Interviewer: What is the target?

Designer: An EF-hand domain from Hexamita inflata. The site is a mostly helical surface, with a nonpolar patch bordered by polar and charged side chains.

Interviewer: The target sequence is: MGCGGMQMESEFIEPIEVHWELRKHFQNMPQSASMVIVHLLDRNNDGHLNKAEFKSFMSIMDDINNESDVYKLLFKAMDTNNSNTIDAKELSVFFNTLKINVNPLMFGDKLNQDAFQKVIAPYMNSFVGDDFIPFADVK

The starting binder, a 64-residue minibinder, is: PSERFLRNSRMFGKVYGGYAKKFDRVVDEYENDEELAINKLLEVLEKREKYKLYFLDFVREELQ

The two are predicted to dock like this:
């Protein structure tokens, strides 16, 4: 694509719009958690999502059915190649974003959604805070 | 000052408008005075009114 001077701003999404969409499904979603999601989706770190990144996000949100789906949200946001697994590179991005110093290789390779949830559960308060309680997680 | 608040403030600078370096500098300098850090970060955003409003919302959530 040799269109270096071409304007694409009409197809970019501001980070706050991701937050507003997340709040439709997660009414207690803090801006800080939304910023982590934006960062995971914004591979360029330019403060905008391109059209493809936003379509991926909206596709994820179509698959969110209730507030307990916060783990599914993270899994789908990090599974950028739609492999239904999270590899160590994808997990490293999440840990680096939250400034968590762990070696992602210690958790194995190609984590399915259930394994992913077990791996990240100890760090969820770093993501959403201590007061974020999905409706059905009492036990 | 909460380490969570300082980390999330750095993230705000990274996500919104390319303020990562300026936010990191303020957070590093004022890590022991949360109110002064907030005021200095508002100064960084002074010319970007909508980001200033988003930051104030963020602060309200983090300090509740």
């Amino acid at each position: 694509m040799g269109c270096g001077g071409m304007q694409m701003e009409s197809e970019f999404i501001e980070p706050i719009e991701v937050h507003w969409e997340l709040r439709k499904h997660f009414q207690n979603m803090p801006q800080s958690a939304s910023m982590v999601i934006v960062h995971l989706l914004d591979r360029n770190n330019d403060g905008h999502l391109n059209k493809a990144e936003f379509k991926s996000f909206m596709s994820i949100m179509d698959d969110i059915n209730n507030e307990s789906d916060v783990y599914k949200l993270l899994f789908k946001a990090m599974d950028t190649n739609n492999s239904n697994t999270i590899d160590a590179k994808e997990l490293s991005v999440f840990f680096n974003t939250l400034k968590i110093n762990v070696n992602p290789l210690m958790f194995g390779d190609k984590l399915n959604q259930d394994a992913f949830q077990k791996v990240i559960a100890p760090y969820m308060n770093s993501f959403v805070g201590d007061d974020f309680i999905p409706f059905a997680d009492v036990k | 000052p909460s380490e969570r608040f300082l980390r999330n403030s750095r993230m705000f600078g990274k996500v919104y408008g390319g303020y990562a370096k300026k936010f990191d500098r303020v957070v590093d300098e004022y890590e022991n005075d949360e109110e002064l850090a907030i005021n200095k970060l508002l100064e960084v955003l002074e010319k970007r009114e909508k980001y200033k409003l988003y930051f104030l919302d963020f602060v309200r959530e983090e300090l509740q």

How does it sit?

Designer: Its first and fourth helices lie around the target's Met35. All structures and binding effects here are predictions, not experimental findings. Each variant is compared with the baseline, the best design so far, and every replacement is in the binder.

Interviewer: What about Arg7Phe? The arginine rests against target Leu98, Lys99 and Ser126, hydrogen-bonding to the Ser126 backbone.

Designer: It is about level by the score, so the baseline stays. Phenylalanine meets target Thr97, Leu98, Lys99 and Phe132. That nonpolar contact may offset lost backbone hydrogen bonds, including its predecessor's.

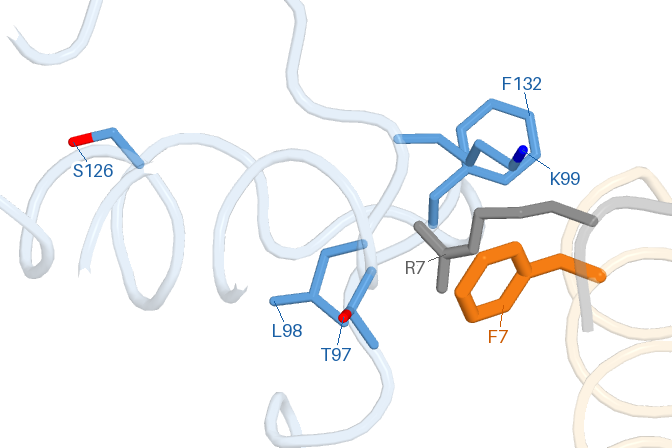
Arg7Phe near target Leu98, Lys99 and Phe132, with the old side chain gray, the new orange and target residues blue. The close-ups each come from a single predicted structure, whose polar contacts are dashed; some don't hold up in repeat predictions, and the text doesn't count them.

Interviewer: And Leu36Ala + Leu42Lys? Neither third-helix leucine steadily touches the target.

Designer: The pair is predicted to impair binding greatly, leaving no reliable placement. Interface contacts don't explain this; the leucines may support the binder's own fold.

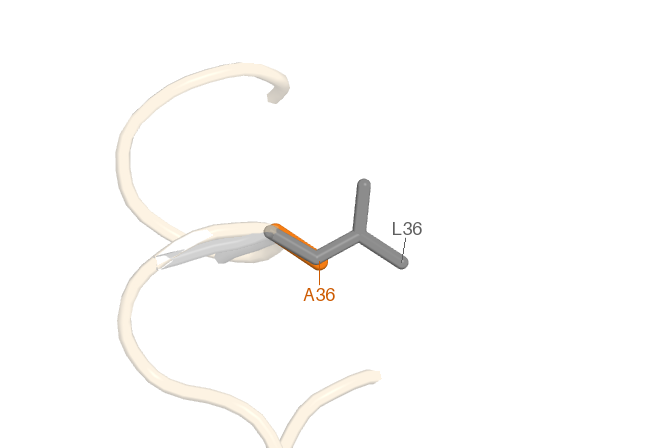
Leu36Ala overlaid on the baseline pose, with no target residue nearby.

Interviewer: Phe12Tyr + Glu43Lys? Phe12 leans on target Met35, while Glu43 has no lasting partner on the target.

Designer: Far inferior by the score, with no dependable pose. A hydroxyl may suit that nonpolar spot poorly, but the charge reversal could also matter.

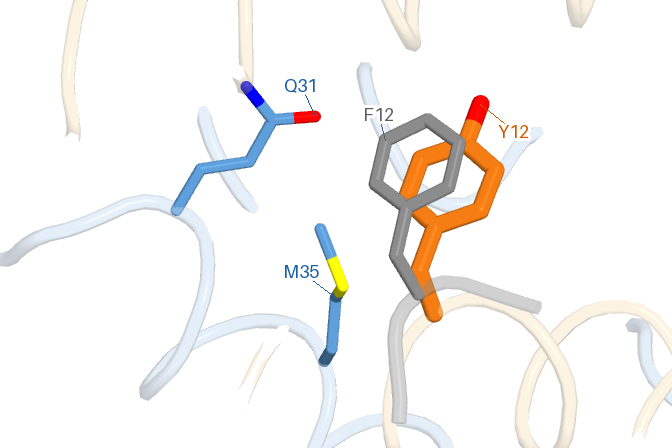
Phe12Tyr beside target Gln31 and Met35.

Interviewer: What does Tyr16Ala do? This loop tyrosine lies against target Pro15.

Designer: It is predicted to impair binding severely, and the pose becomes uncertain. Aromatic rings stack well on proline, and a methyl group probably cannot fill that role.

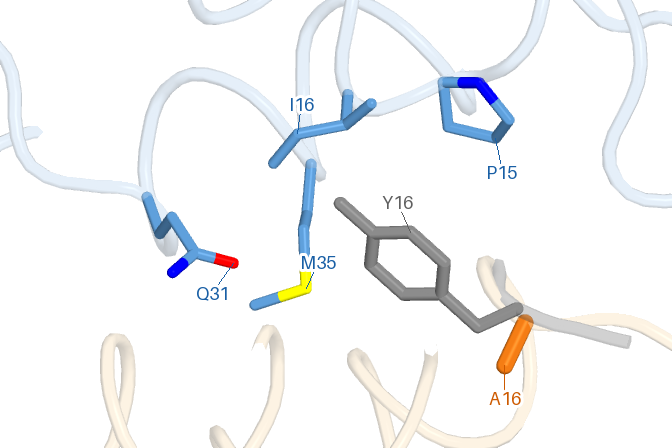
Tyr16Ala overlaid on the baseline pose, near target Pro15 and Ile16.

Interviewer: Lys50Arg + Glu62Asp? Lys50 forms a salt bridge with target Glu14, and Glu62 hydrogen-bonds to target Ser32.

Designer: Both charges survive, yet the variant is far inferior by the score and has no convincing placement. Aspartate may fall short of the serine, though neither replacement is isolated.

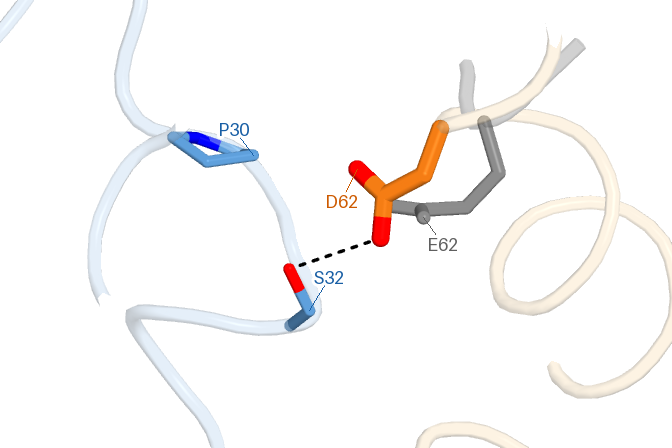
Glu62Asp near target Pro30 and Ser32.

Interviewer: Tyr54Asp + Glu61Lys? Tyr54 touches target Ile16, Glu61 pairs with target Arg23, and both hydrogen-bond with target Gln31.

Designer: Predicted binding is greatly impaired, and no trustworthy pose emerges. Losing the ring's packing, putting a positive charge by the arginine, or both could be responsible.

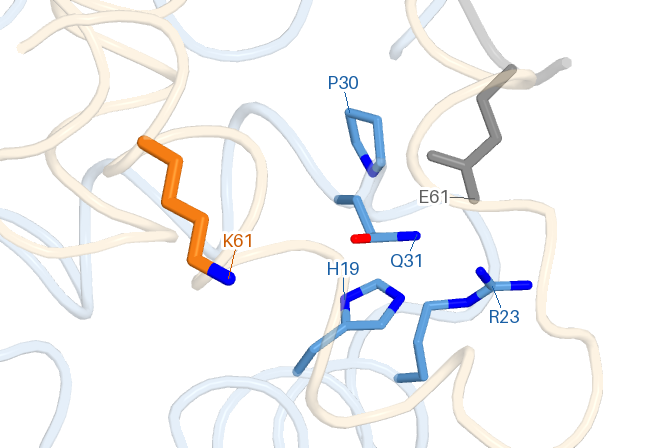
Glu61Lys overlaid on the baseline pose, near target Arg23 and Gln31.

Interviewer: How about Glu49Pro, early in the fourth helix, where the glutamate has no steady target contact?

Designer: It is superior by the score and becomes the baseline. Proline stays off the target too, so contacts don't explain the gain. It may stiffen the start of the helix, where proline often fits well.

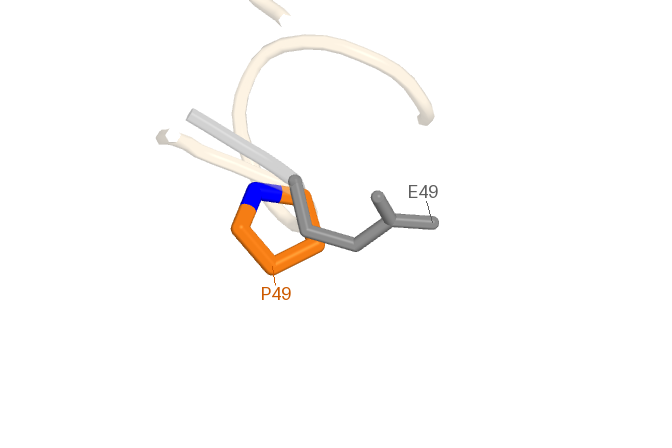
Glu49Pro, with no target residue close enough to draw.

Interviewer: Phe58Asn + Glu62Asn? Phe58 presses on target Gln31 and Met35, and Glu62 bonds to target Ser32.

Designer: This is predicted to impair binding sharply. Asn58 only grazes the target, Asn62 has no steady contact, and the binder's Arg4 loses its hydrogen bonds to the backbone of target Asn125 and Ser126. The shorter side chains probably leave this end poorly anchored.

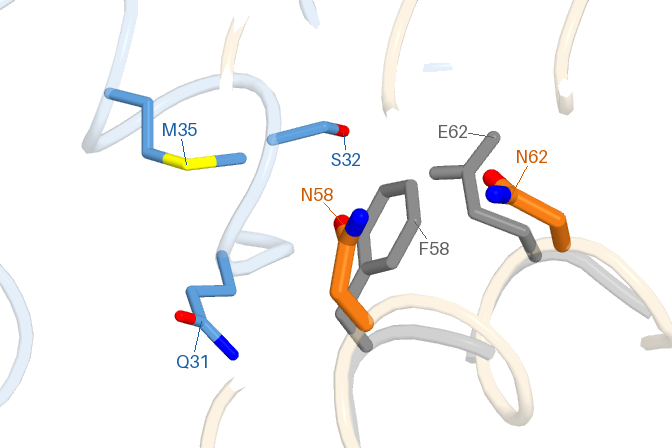
Phe58Asn + Glu62Asn facing target Gln31, Ser32 and Met35.

Interviewer: Glu61Gln alone? Besides its salt bridge to target Arg23, the glutamate touches target Pro30 and Gln31 and bonds to the latter's backbone.

Designer: By the score, it is far inferior. Glutamine keeps the backbone bond, and the binder's Asp57 gains a hydrogen bond to target Gln31, but the salt bridge and packing disappear. Similar length without the charge seems insufficient.

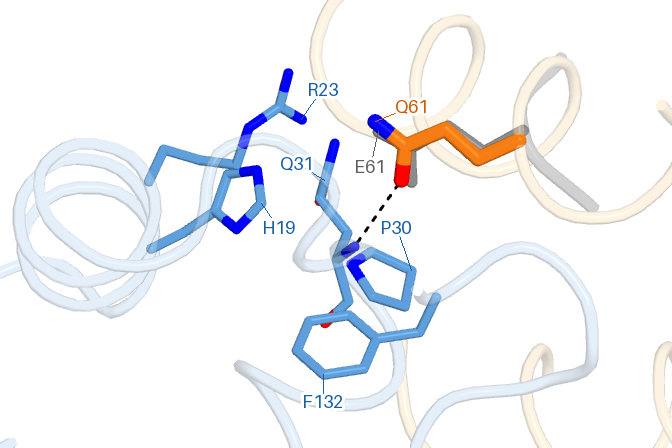
Glu61Gln near target Arg23, Pro30 and Gln31.

Interviewer: Arg7Ser + Phe12Ile? In this baseline Arg7 bonds to the backbone of target Leu98 and Ser126, while Phe12 contacts target Met35.

Designer: They are predicted to impair binding heavily, with the placement unresolved. Serine lacks arginine's reach and isoleucine lacks the flat ring; either loss might loosen the first helix.

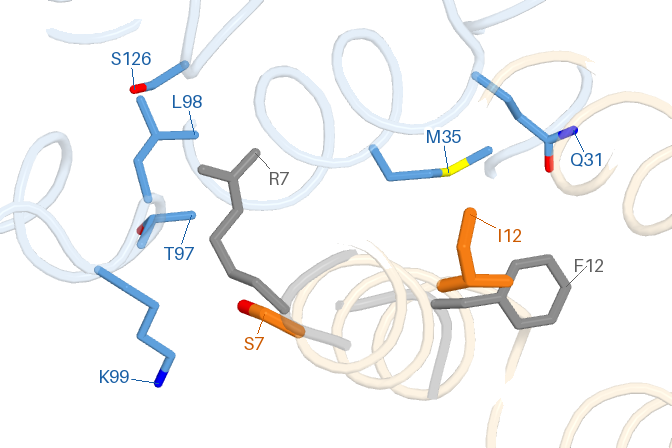
Arg7Ser + Phe12Ile near target Met35, Leu98 and Ser126.

Interviewer: Arg4Thr + Val15Leu? Arg4 bonds to the backbone of target Asn125 and Ser126, and Val15 nestles among target Pro15, Met35 and Val38.

Designer: That variant is far inferior by the score, without a credible pose. Threonine is probably too short for those bonds, and leucine may crowd valine's niche.

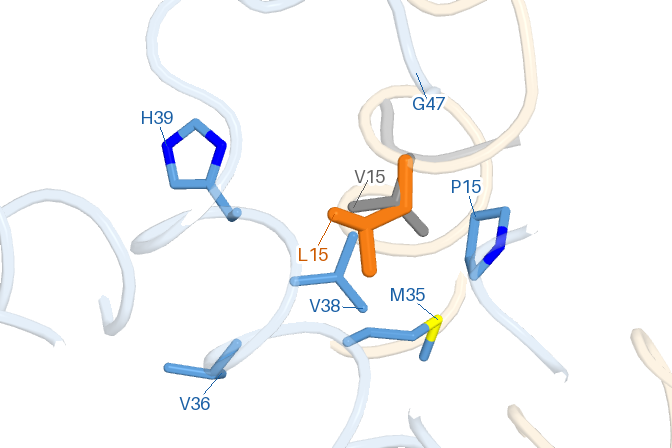
Val15Leu overlaid on the baseline pose, near target Pro15, Met35 and Val38.

Interviewer: Glu61Lys + Glu62Lys, changing the partners of target Arg23 and Ser32?

Designer: The double charge reversal is predicted to impair binding greatly, and no clear pose remains. Repulsion from the target's arginine is a plausible contributor.

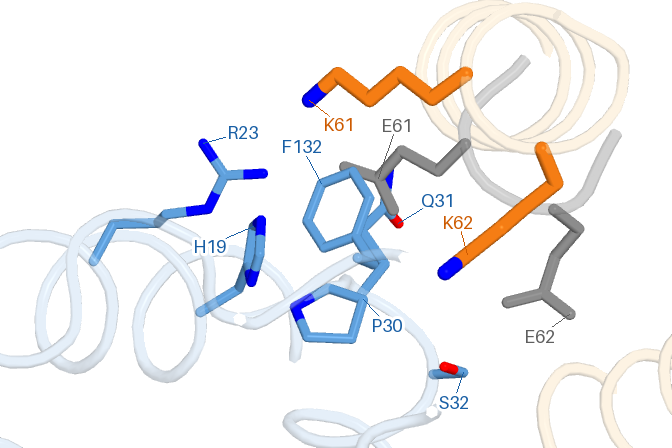
Glu61Lys + Glu62Lys overlaid on the baseline pose, near target Arg23 and Ser32.

Interviewer: Arg4Asn + Tyr51Lys? Arg4 holds the target backbone, and Tyr51 hydrogen-bonds to target Glu14.

Designer: Far inferior by the score, again without a reliable placement. Lysine could in principle pair with the glutamate, but losing the ring or arginine's reach may outweigh that.

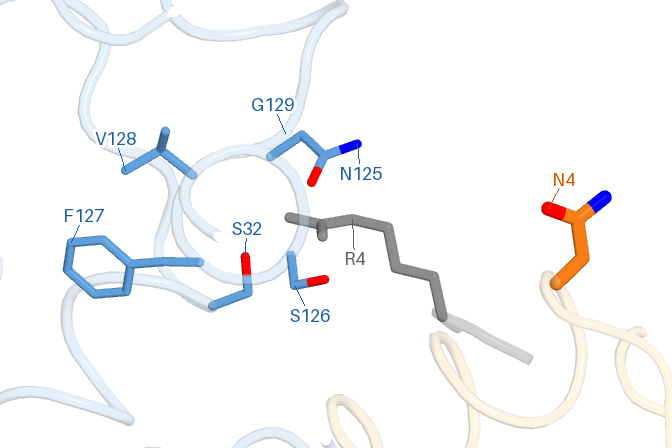
Arg4Asn overlaid on the baseline pose, near target Asn125 and Ser126.

Interviewer: Tyr16Trp + Glu61Ala? Their main partners are target Pro15 and Arg23, respectively.

Designer: Together they are predicted to impair binding severely. Tryptophan spreads across target Pro15, Ile16, His19, Ser34, Met35 and Val38 and bonds to target Gln31. But Ala61 loses steady contact, and the binder's Val15 leaves the proline. Losing the glutamate could suffice, so tryptophan's own effect is unclear.

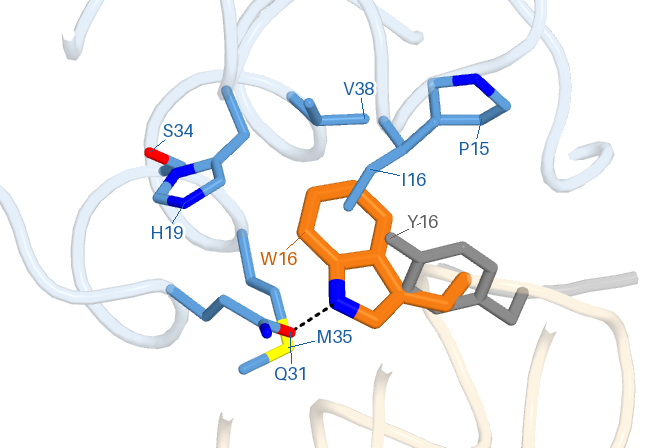
Tyr16Trp among target Pro15, Ile16, Gln31 and Met35.

Interviewer: Met11Ala + Glu62Arg? Met11 lies against target Met35, His39 and Thr97, and Glu62 bonds to target Ser32.

Designer: The score puts this as far inferior, and the pose is uncertain. Alanine may leave a nonpolar gap, while arginine reverses the charge beside the serine.

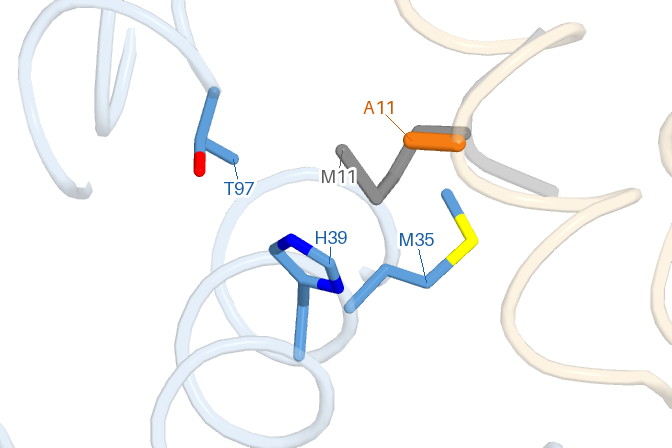
Met11Ala overlaid on the baseline pose, near target Met35, His39 and Thr97.

Interviewer: What about Glu61Asp, shortening the acid that meets target Arg23, Pro30 and Gln31?

Designer: It is predicted to impair binding greatly. Aspartate keeps the salt bridge, proline contact and backbone bond, losing only the packing on target Gln31, to which the binder's Asp57 now bonds. Contacts hardly explain so large a drop. Taken with the glutamine result, it suggests that both length and charge matter.

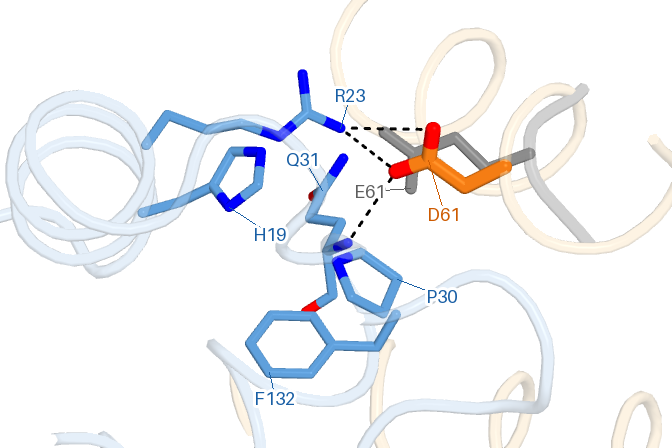
Glu61Asp near target Arg23, Pro30 and Gln31.

Interviewer: Met11Ile + Lys50Arg? Met11 touches target Met35, His39 and Thr97, while Lys50 has no steady target contact in this baseline.

Designer: The pair is superior by the score and is carried forward. Ile11 keeps target Met35 and Thr97, the binder's Val15 picks up target His39, and its Phe58 leaves target Gln31. Arg50 makes no lasting contact. A snugger nonpolar fit is possible, but the credit cannot be divided. Tolerance of Arg50 here casts suspicion on Glu62Asp in their earlier pairing.

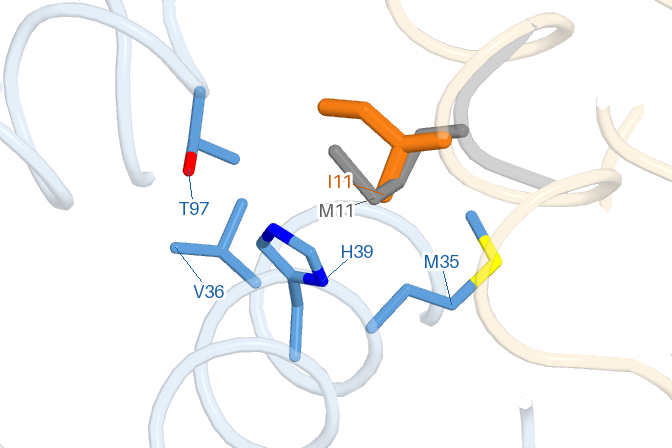
Met11Ile near target Met35, His39 and Thr97.

Interviewer: Tyr16His + Ala37Leu? Tyr16 now touches target Pro15 and bonds to the backbone of target Ile16; Ala37 has no steady target contact.

Designer: This is predicted to improve binding and becomes the baseline. Histidine keeps a ring on the proline without the hydrogen bond, and Leu37 stays off the target. Contacts don't explain the gain; leucine might stabilize the binder itself.

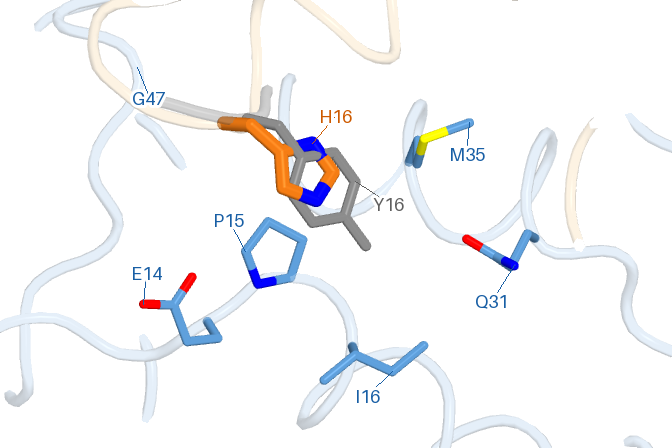
Tyr16His near target Pro15 and Ile16.

Interviewer: Which design is best overall?

Designer: That one, carrying Met11Ile + Tyr16His + Ala37Leu + Glu49Pro + Lys50Arg. It is far superior to the start by the score, with a confidently predicted interface.

Its sequence is: PSERFLRNSRIFGKVHGGYAKKFDRVVDEYENDEELLINKLLEVLEKRPRYKLYFLDFVREELQ

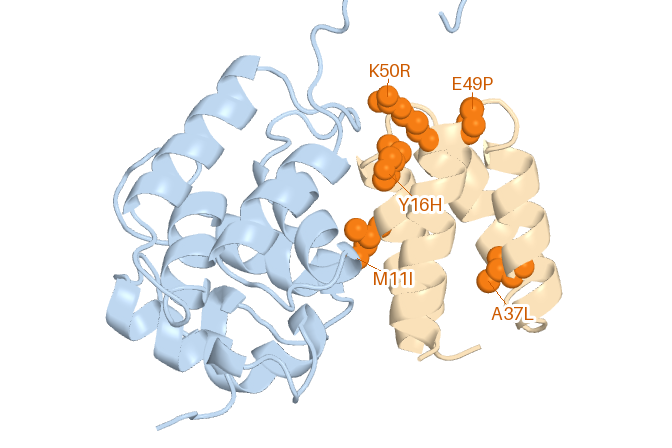
The final complex, target pale blue and binder pale orange, with side chains changed from the start as orange spheres.

Interviewer: What does this target want from a binder?

Designer: The predictions favor nonpolar cover for target Met35, from the binder's Ile11, Phe12, Val15 and Phe58, and rings at binder positions 16 and 54 against target Pro15 and Ile16. Around the rim, they most clearly favor the binder's Glu61 facing target Arg23. The best design also uses Glu62 for target Ser32, Arg4 and Arg7 for the target backbone around Ser126, and Arg48 and Tyr51 for target Glu14. Binder position 7 tolerates phenylalanine too.

They disfavor alanine at binder position 16 and neutralizing or shortening its Glu61. From paired replacements, and so less surely, they disfavor shrinking the other contact residues, reversing those acidic charges or stripping the third helix of its leucines. Away from the interface, they favor proline early in the fourth helix.